The target is a bacterial protein containing a Mur ligase C-terminal domain, and the sequence used here may cover just one domain.

Target sequence: MGRWQTIGNNPRIVCDTGHNEAGIAQILEQINSIPYKKLHIVFGVVDDKNIDSILTMLPKEATYYFCKASIPRALDEKILFEKAAKFNLNGNSFKNVELALESARQNAQKEDFIFVGGSTFVVADLLELGS

The binder is a minibinder of 86 residues, starting from this sequence: MTEEEYLAELERLEAELARLIPEILAEYEPEDLGYPLFIIEGYKEEMANAPPSEHRKITRAYVRTLKVLRHFYRISQRQKRALRNQ

A model of the two together, with the target as the first chain:
Amino acid sequence: MGRWQTIGNNPRIVCDTGHNEAGIAQILEQINSIPYKKLHIVFGVVDDKNIDSILTMLPKEATYYFCKASIPRALDEKILFEKAAKFNLNGNSFKNVELALESARQNAQKEDFIFVGGSTFVVADLLELGS
Amino acid sequence: MTEEEYLAELERLEAELARLIPEILAEYEPEDLGYPLFIIEGYKEEMANAPPSEHRKITRAYVRTLKVLRHFYRISQRQKRALRNQ
């Protein structure tokens, strides 16, 4: 399953490939164990069948940066944003993970925390593993 | 990008995926194969439904995704082995 990986500091940036209810619950427990001033969540999903249950779990106090992974079947970022708004999740939508993360970096202070996830495809678009 | 460059890059990516899939299938414990197989099947569906102009982008994304999945799987397996040995 996904595994908590720090990919930046000042602010701390972590990615994880957890995408189901159990994976998201574990991620949220780890986030809650970390001291930070503000939480920023870069988030995109591929399968929307269970999205309502996932959105219900997500913290309302975070600022959200919804994005679409680079595969055609990933959930459109504007649709994800609109769905999330019904669950009182505040943020915006971005065409890809790079733009979403850039916006989160610009809004974050060094004491903030940025999480990137929701799908392995989002994490893969962010990370280059091999050449 | 010329058509020749596009086709060469697509061929390279498809070859990388063709190598990666059997490596994953051999490396993963049988009970852990559900999600990798779901991703592999998703690739086949996406390629079947996409115009040729999208094939390079799709193949690149799936190669990256399977590599990321394997990376995290290896980390998770190392931690499981360490806990069993405590």
């Amino acid at each position: 399953m996904g595994r908590w990986q720090t990919i930046g500091n000042n602010p701390r940036i972590v990615c994880d490939t957890g995408h189901n209810e159990a994976g998201i619950a574990q991620i949220l427990e780890q986030i809650n164990s970390i001291p930070y001033k503000k939480l920023h969540i870069v988030f995109g999903v591929v399968d929307d069948k269970n999205i309502d249950s996932i959105l219900t779990m997500l913290p309302k106090e975070a600022t959200y940066y919804f994005c679409k992974a680079s595969i055609p079947r990933a959930l459109d970022e504007k649709i994800l944003f609109e769905k999330a708004a019904k669950f009182n999740l505040n943020g915006n939508s971005f065409k890809n993970v790079e733009l979403a993360l850039e916006s989160a970096r610009q809004n974050a202070q060094k004491e903030d925390f940025i999480f990137v996830g929701g799908s392995t495809f989002v994490v893969a678009d962010l990370l280059e593993l091999g050449s | 990008m010329t058509e020749e460059e596009y086709l060469a890059e697509l061929e390279r990516l498809e070859a990388e995926l063709a190598r990666l899939i059997p490596e994953i299938l051999a490396e993963y414990e049988p009970e852990d194969l559900g999600y990798p197989l779901f991703i592999i099947e998703g690739y086949k569906e996406e390629m079947a439904n996409a115009p040729p102009s999208e094939h390079r982008k799709i193949t690149r994304a799936y190669v990256r995704t399977l590599k990321v999945l394997r990376h995290f799987y290896r980390i998770s397996q190392r931690q499981k082995r360490a806990l069993r040995n405590q």

The site on the target includes a helical stretch from T120 to E128, a loop from S70 to R73, and nearby residues such as R3, Q5, T17 and H19. The binder faces it with its second and third helices. All structures and outcomes described here are computed predictions about the interface, not measurements.

## Mutant 1: K67M and V68I

Problem: On binder helix 3, K67 grazes target L129, G130 and S131, while V68 rests against A124 and L129. What do K67M and V68I do to the interaction?

Solution: They are predicted to loosen it greatly, and both are dropped. The mutant cannot be placed reliably on the target. Isoleucine may crowd the space that valine fills, but this pair alone cannot show which replacement is responsible.

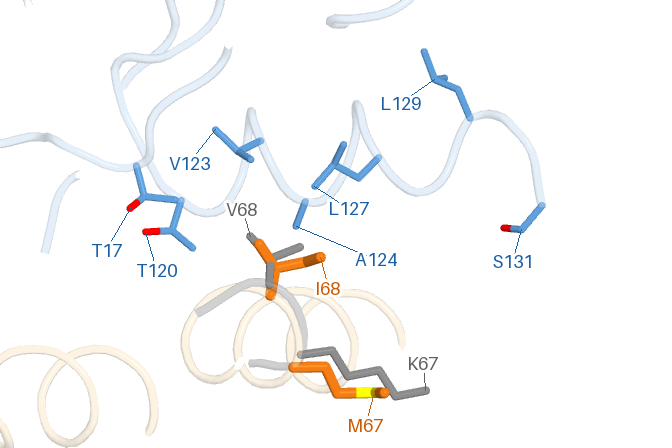
V68I and K67M near target A124, L127, L129 and S131, with old side chains gray, new ones orange and target residues blue. In every panel, a dashed line is a polar contact in that particular model; a bond that most other predictions lack is treated as absent in the text.

## Mutant 2: G42E and R64L

Problem: G42 on binder helix 2 lightly brushes target R73, and R64 on helix 3 forms a salt bridge with target D125. Would G42E and R64L strengthen the binder's grip?

Solution: No, the predicted grip weakens, and neither is kept. Binder E42 gains a salt bridge to target R73, binder L64 and R60 meet target E128, and binder A61 meets target I71. These gains may not repay the loss of the D125 bridge together with binder Q79's hydrogen bond to target R3.

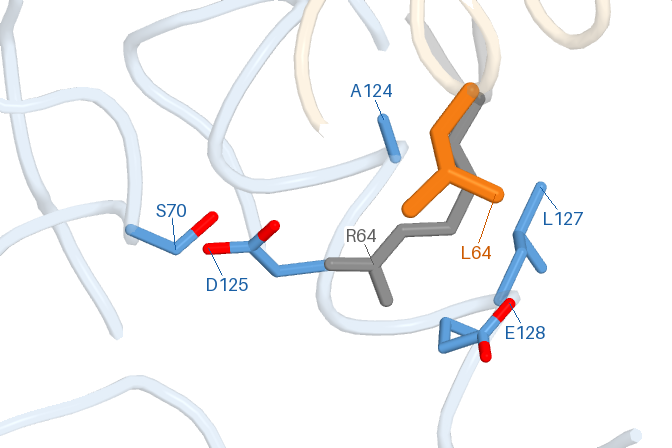
R64L beside target S70, A124, D125 and E128.

## Mutant 3: R70L

Problem: R70 on binder helix 3 makes no lasting contact with the target. Is binding diminished in the R70L mutant?

Solution: No, predicted binding is essentially undiminished. Leucine also makes no lasting contact, which probably explains why losing the charge matters so little. With nothing gained, R70 stays.

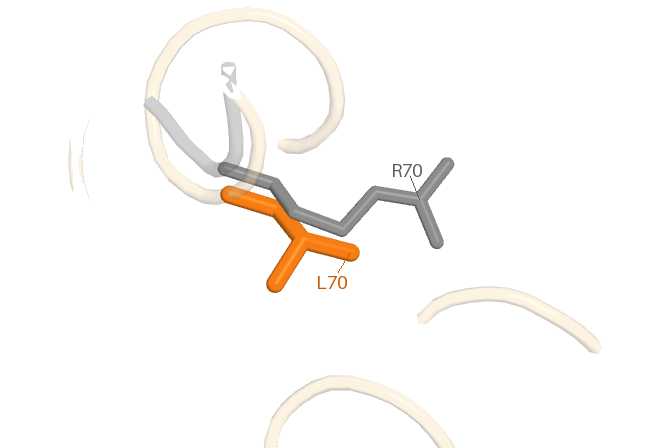
R70L, with no target residue near enough to be drawn.

## Mutant 4: E46R

Problem: E46 on binder helix 2 lies against target R73 and hydrogen-bonds to its backbone. Does E46R do anything to binding at all?

Solution: Yes, it sharply weakens predicted binding and is discarded. No dependable bound arrangement emerges. Arginine likely removes a hydrogen-bond acceptor while bringing a positive charge up to the positive R73.

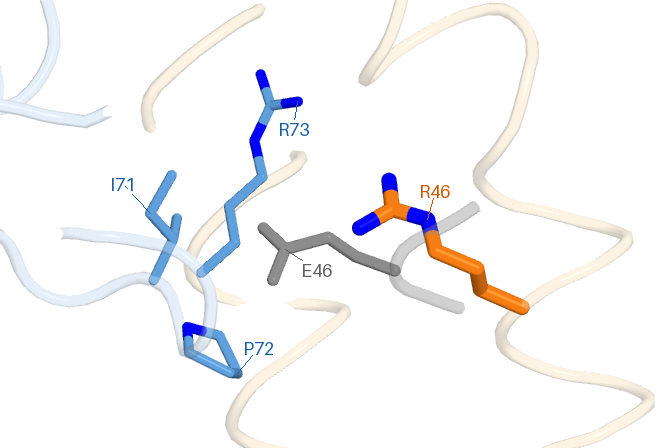
E46R, overlaid on the earlier design's pose, near target I71, P72 and R73.

## Mutant 5: E46I and K57R

Problem: Binder E46 holds the backbone of target R73, while K57 on helix 3 only skims target S70. Do E46I and K57R strengthen binding?

Solution: No, modelled binding gets much weaker, and both are left behind. The binder's placement becomes uncertain. Isoleucine's side chain cannot hydrogen-bond to the loop, a plausible cause, though K57R may contribute.

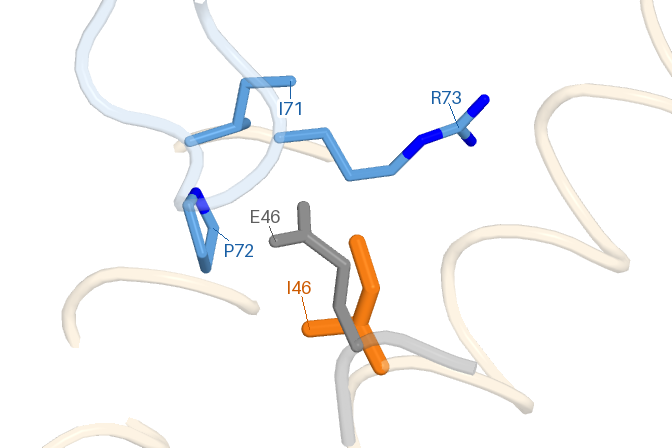
E46I next to target I71, P72 and R73.

## Mutant 6: R64N and K67H

Problem: Binder R64 pairs with target D125, and binder K67 grazes the end of the target chain. What do R64N and K67H do to the interaction?

Solution: Nothing notable; the predicted interaction holds, and the best design so far is unchanged. Binder N64 hydrogen-bonds to target E128, binder R60 forms a salt bridge to it, and H67 has no persistent partner. These polar contacts may make up for the lost D125 bridge.

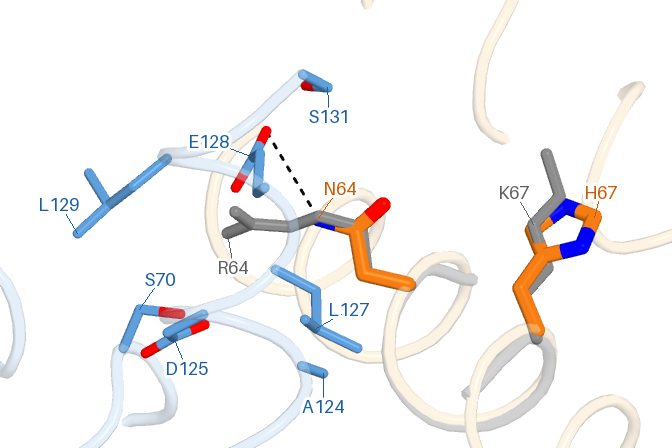
R64N and K67H with target S70, D125, E128, L129 and S131.

## Mutant 7: Y62R and I75L

Problem: On binder helix 3, Y62 nestles against target I71 and F121 and hydrogen-bonds to R73, while I75 touches target R3. Would Y62R and I75L strengthen the grip?

Solution: No, the computed grip is far weaker, and neither is retained. No convincing complex forms. Trading an aromatic ring for a positive charge probably suits neither the hydrophobic patch nor R73, although the effect of I75L cannot be separated.

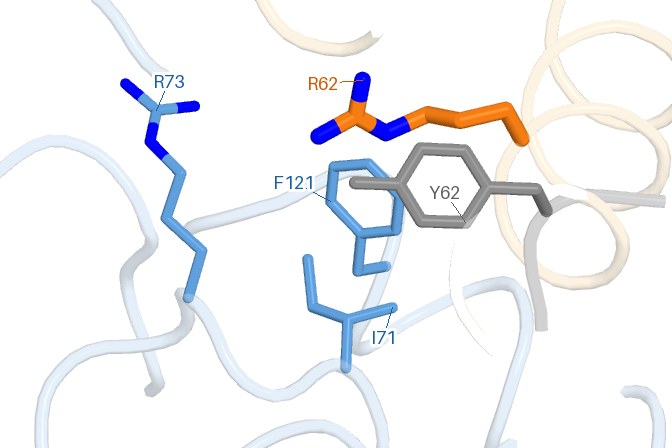
Y62R among target I71, R73 and F121.

## Mutant 8: Y35W and R64Q

Problem: Y35 on binder helix 2 leans on target H19, and binder R64 bridges to target D125. Is binding diminished with Y35W and R64Q?

Solution: Yes, it is predicted to be greatly diminished, so both are dropped. The mutant has no trustworthy docked position. Tryptophan may be too bulky beside H19, and glutamine cannot form a salt bridge, but the cause is unresolved.

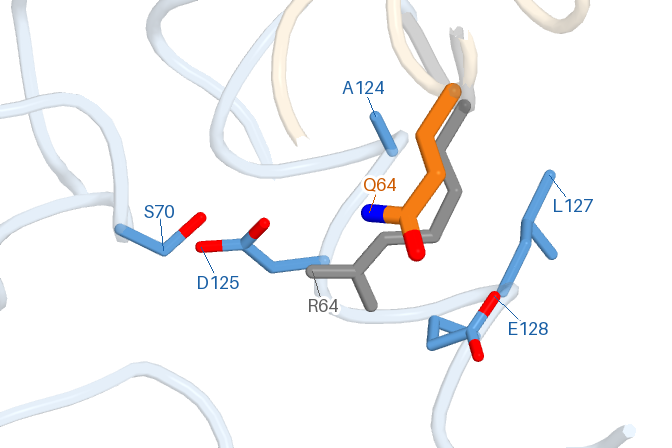
R64Q near target S70, A124, D125 and E128.

## Mutant 9: E46Q and A61W

Problem: Binder E46 bonds to the backbone of target R73, and A61 on helix 3 just reaches target S70 and I71. Do E46Q and A61W affect binding at all?

Solution: Yes, they weaken predicted binding severely and are not kept. The bound geometry is unclear. Glutamine preserves glutamate's shape but removes its charge, while tryptophan may collide with the target loop; either could be responsible.

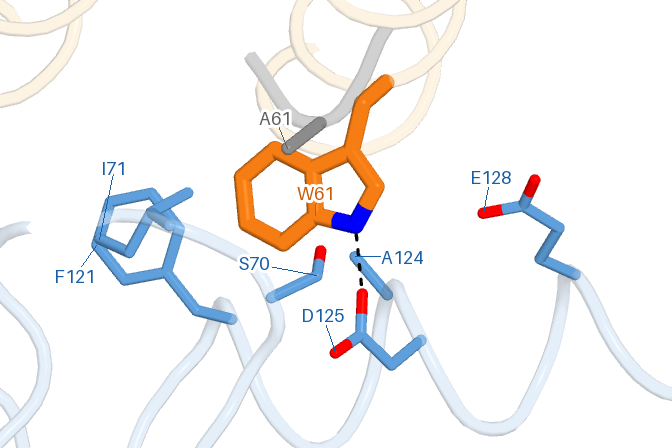
A61W facing target S70, I71, F121 and D125.

## Mutant 10: G42Y and F72A

Problem: Binder G42 brushes target R73, and F72 on helix 3 lies across target R3, Q5 and T17. Do G42Y and F72A strengthen binding?

Solution: No, predicted binding stays about the same, and neither is adopted. Binder A72 touches only target R3, and binder Y62 and Q79 lose their hydrogen bonds to the target. Meanwhile, binder Y42 settles against target V46 and R73, and binder E45 forms a salt bridge with R73. Gains on one helix may offset losses on the other.

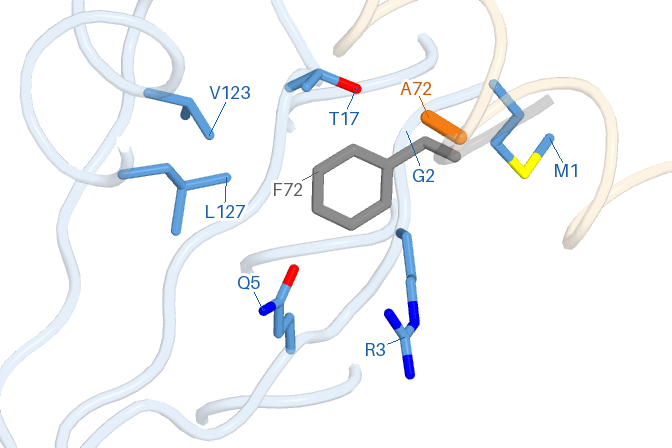
F72A beside target R3, Q5, T17 and V123.

## Mutant 11: V68I

Problem: Binder V68 sits against target A124 and L129. What does V68I alone do to the interaction?

Solution: It loosens the predicted interaction, so valine stays. As in mutant 1, the binder cannot be positioned with confidence. One extra methylene group is enough to hurt, suggesting little spare room against the target helix.

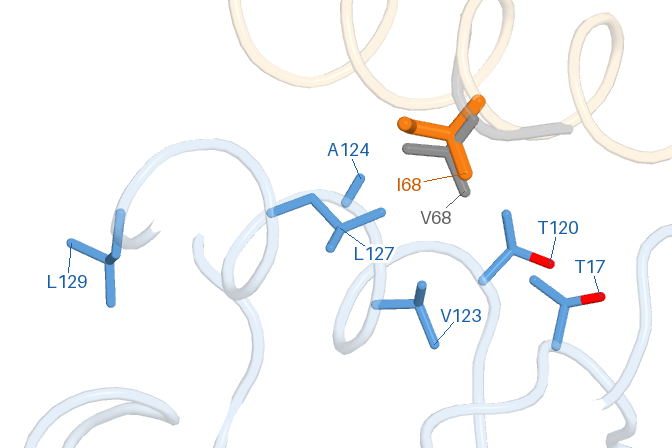
V68I near target T120, V123, A124, L127 and L129.

## Mutant 12: F38R and A61Y

Problem: F38 on binder helix 2 makes glancing contact with target R73, as binder A61 does with target S70 and I71. Would F38R and A61Y strengthen the grip?

Solution: No, the modelled grip weakens greatly, and both are discarded. No reliable binding mode appears. As in mutant 9, a large ring at position 61 may not fit, but repulsion between binder R38 and target R73 is also plausible.

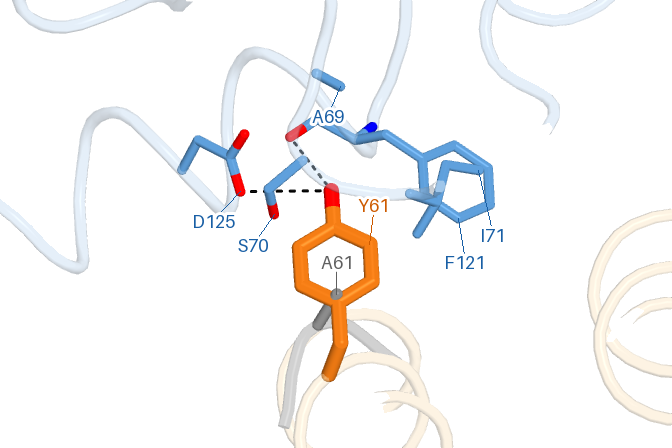
A61Y with target S70, I71, F121 and D125.

## Mutant 13: Y62W and L69T

Problem: Binder Y62 contacts target I71, F121 and R73, while L69, also on helix 3, skims target T120. Is binding diminished with Y62W and L69T?

Solution: Yes, predicted binding is diminished, and the pair is dropped. The complex is too uncertain to read contacts from. Tryptophan's larger ring system may fit tyrosine's place poorly, or threonine, which favors helices less than leucine, may unsettle the binder.

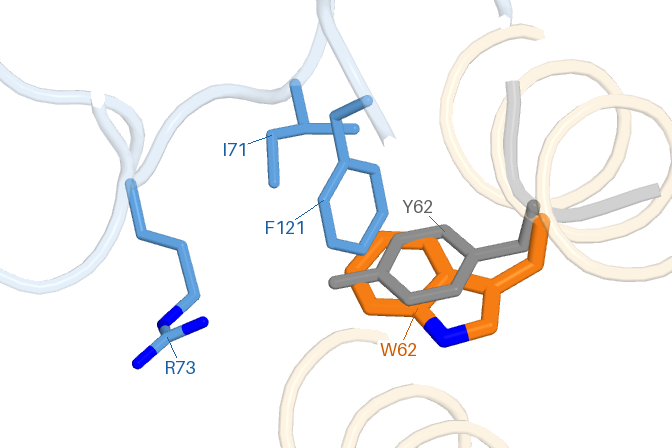
Y62W beside target I71, R73 and F121.

## Mutant 14: I39Y and R64M

Problem: I39 on binder helix 2 presses against target F121, and binder R64 pairs with target D125. Do I39Y and R64M do anything to binding?

Solution: Yes, computed binding becomes far weaker, and neither is kept. The binder finds no well-defined seat. Tyrosine may crowd F121 while methionine gives up the salt bridge, but their shares of the loss are unknown.

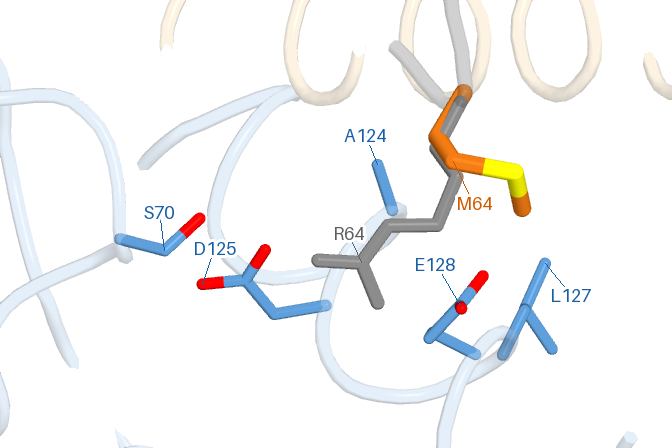
R64M near target S70, A124, D125 and E128.

## Mutant 15: E46D

Problem: Binder E46 rests against target R73 and hydrogen-bonds to its backbone. Does E46D strengthen binding?

Solution: Yes, predicted binding strengthens greatly, and this mutant becomes the best design so far. D46 keeps both interactions with R73 and adds contact with target P72, although binder I75 loses touch with target R3. Aspartate carries the same charge on a shorter side chain, which probably lets the loop fit more snugly.

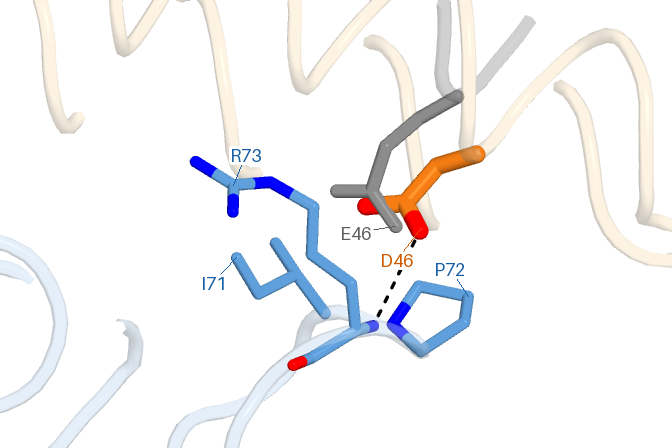
E46D next to target I71, P72 and R73.

## Mutant 16: Y35N and L69D

Problem: With D46 in place, binder Y35 touches target H19 and T120 and hydrogen-bonds to T120, which binder L69 grazes. What do Y35N and L69D do to the interaction?

Solution: They tighten the predicted interaction, and both are carried forward. N35 keeps the H19 contact and the T120 hydrogen bond, while D69 only brushes target R3 and T120. Binder E45 gains a salt bridge to target R73 as Y62 loses its hydrogen bond there, and binder F72 reaches target V123. A smaller residue at 35 may let the helices settle, or D69 may be drawn toward the positive R3; neither is tested alone.

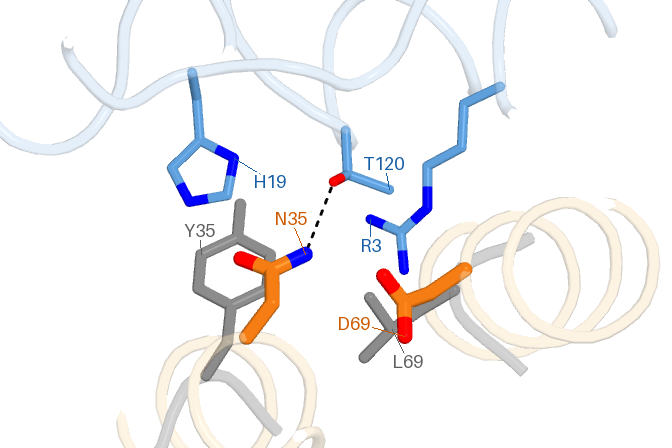
Y35N and L69D with target R3, H19 and T120.

## Mutant 17: Y62Q

Problem: In the best design so far, binder Y62 lies against target I71 and F121. Would Y62Q strengthen the grip?

Solution: No, the predicted grip is far weaker, so tyrosine stays. Q62 scarcely reaches F121, binder contacts around target R73 rearrange, and binder R64 loses a hydrogen bond to target S70. Since tyrosine's hydrogen bond to R73 is already absent, the loss probably reflects the ring's hydrophobic packing.

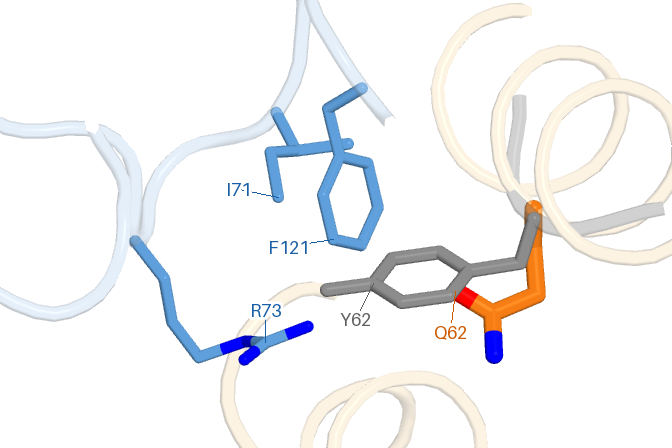
Y62Q among target I71, R73 and F121.

## What this target wants from a binder

The best design overall is mutant 16, carrying Y35N, E46D and L69D. It is predicted to bind far better than the starting design, with a confidently modelled interface.

Final sequence: MTEEEYLAELERLEAELARLIPEILAEYEPEDLGNPLFIIEGYKEDMANAPPSEHRKITRAYVRTLKVDRHFYRISQRQKRALRNQ

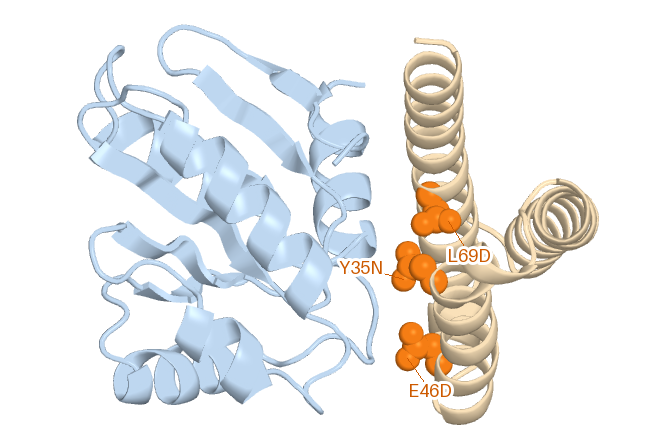
The whole final complex, with the target pale blue, the binder pale orange and the side chains that differ from the start as orange spheres.

The predictions favor a short acidic side chain at binder position 46, against target P72 and R73, and tyrosine at 62, over target I71 and F121. Binder I39 and T65 also surround F121, and valine at 68 suits the target helix better than isoleucine does. Asparagine at 35 and aspartate at 69 are favored as a pair.

Around this core, binder F38 and E45 engage target R73, binder R64 pairs with target D125 and E128, and binder F72 covers target R3, Q5, T17 and V123. Positions 64 and 72 appear able to change when other contacts compensate, and leucine at 70 makes little difference.

The predictions argue against arginine at 46, glutamine at 62 and isoleucine at 68. Less firmly, because the evidence comes from paired replacements, they also disfavor uncharged residues at 46, arginine or tryptophan at 62, and large aromatic rings at 39 or 61.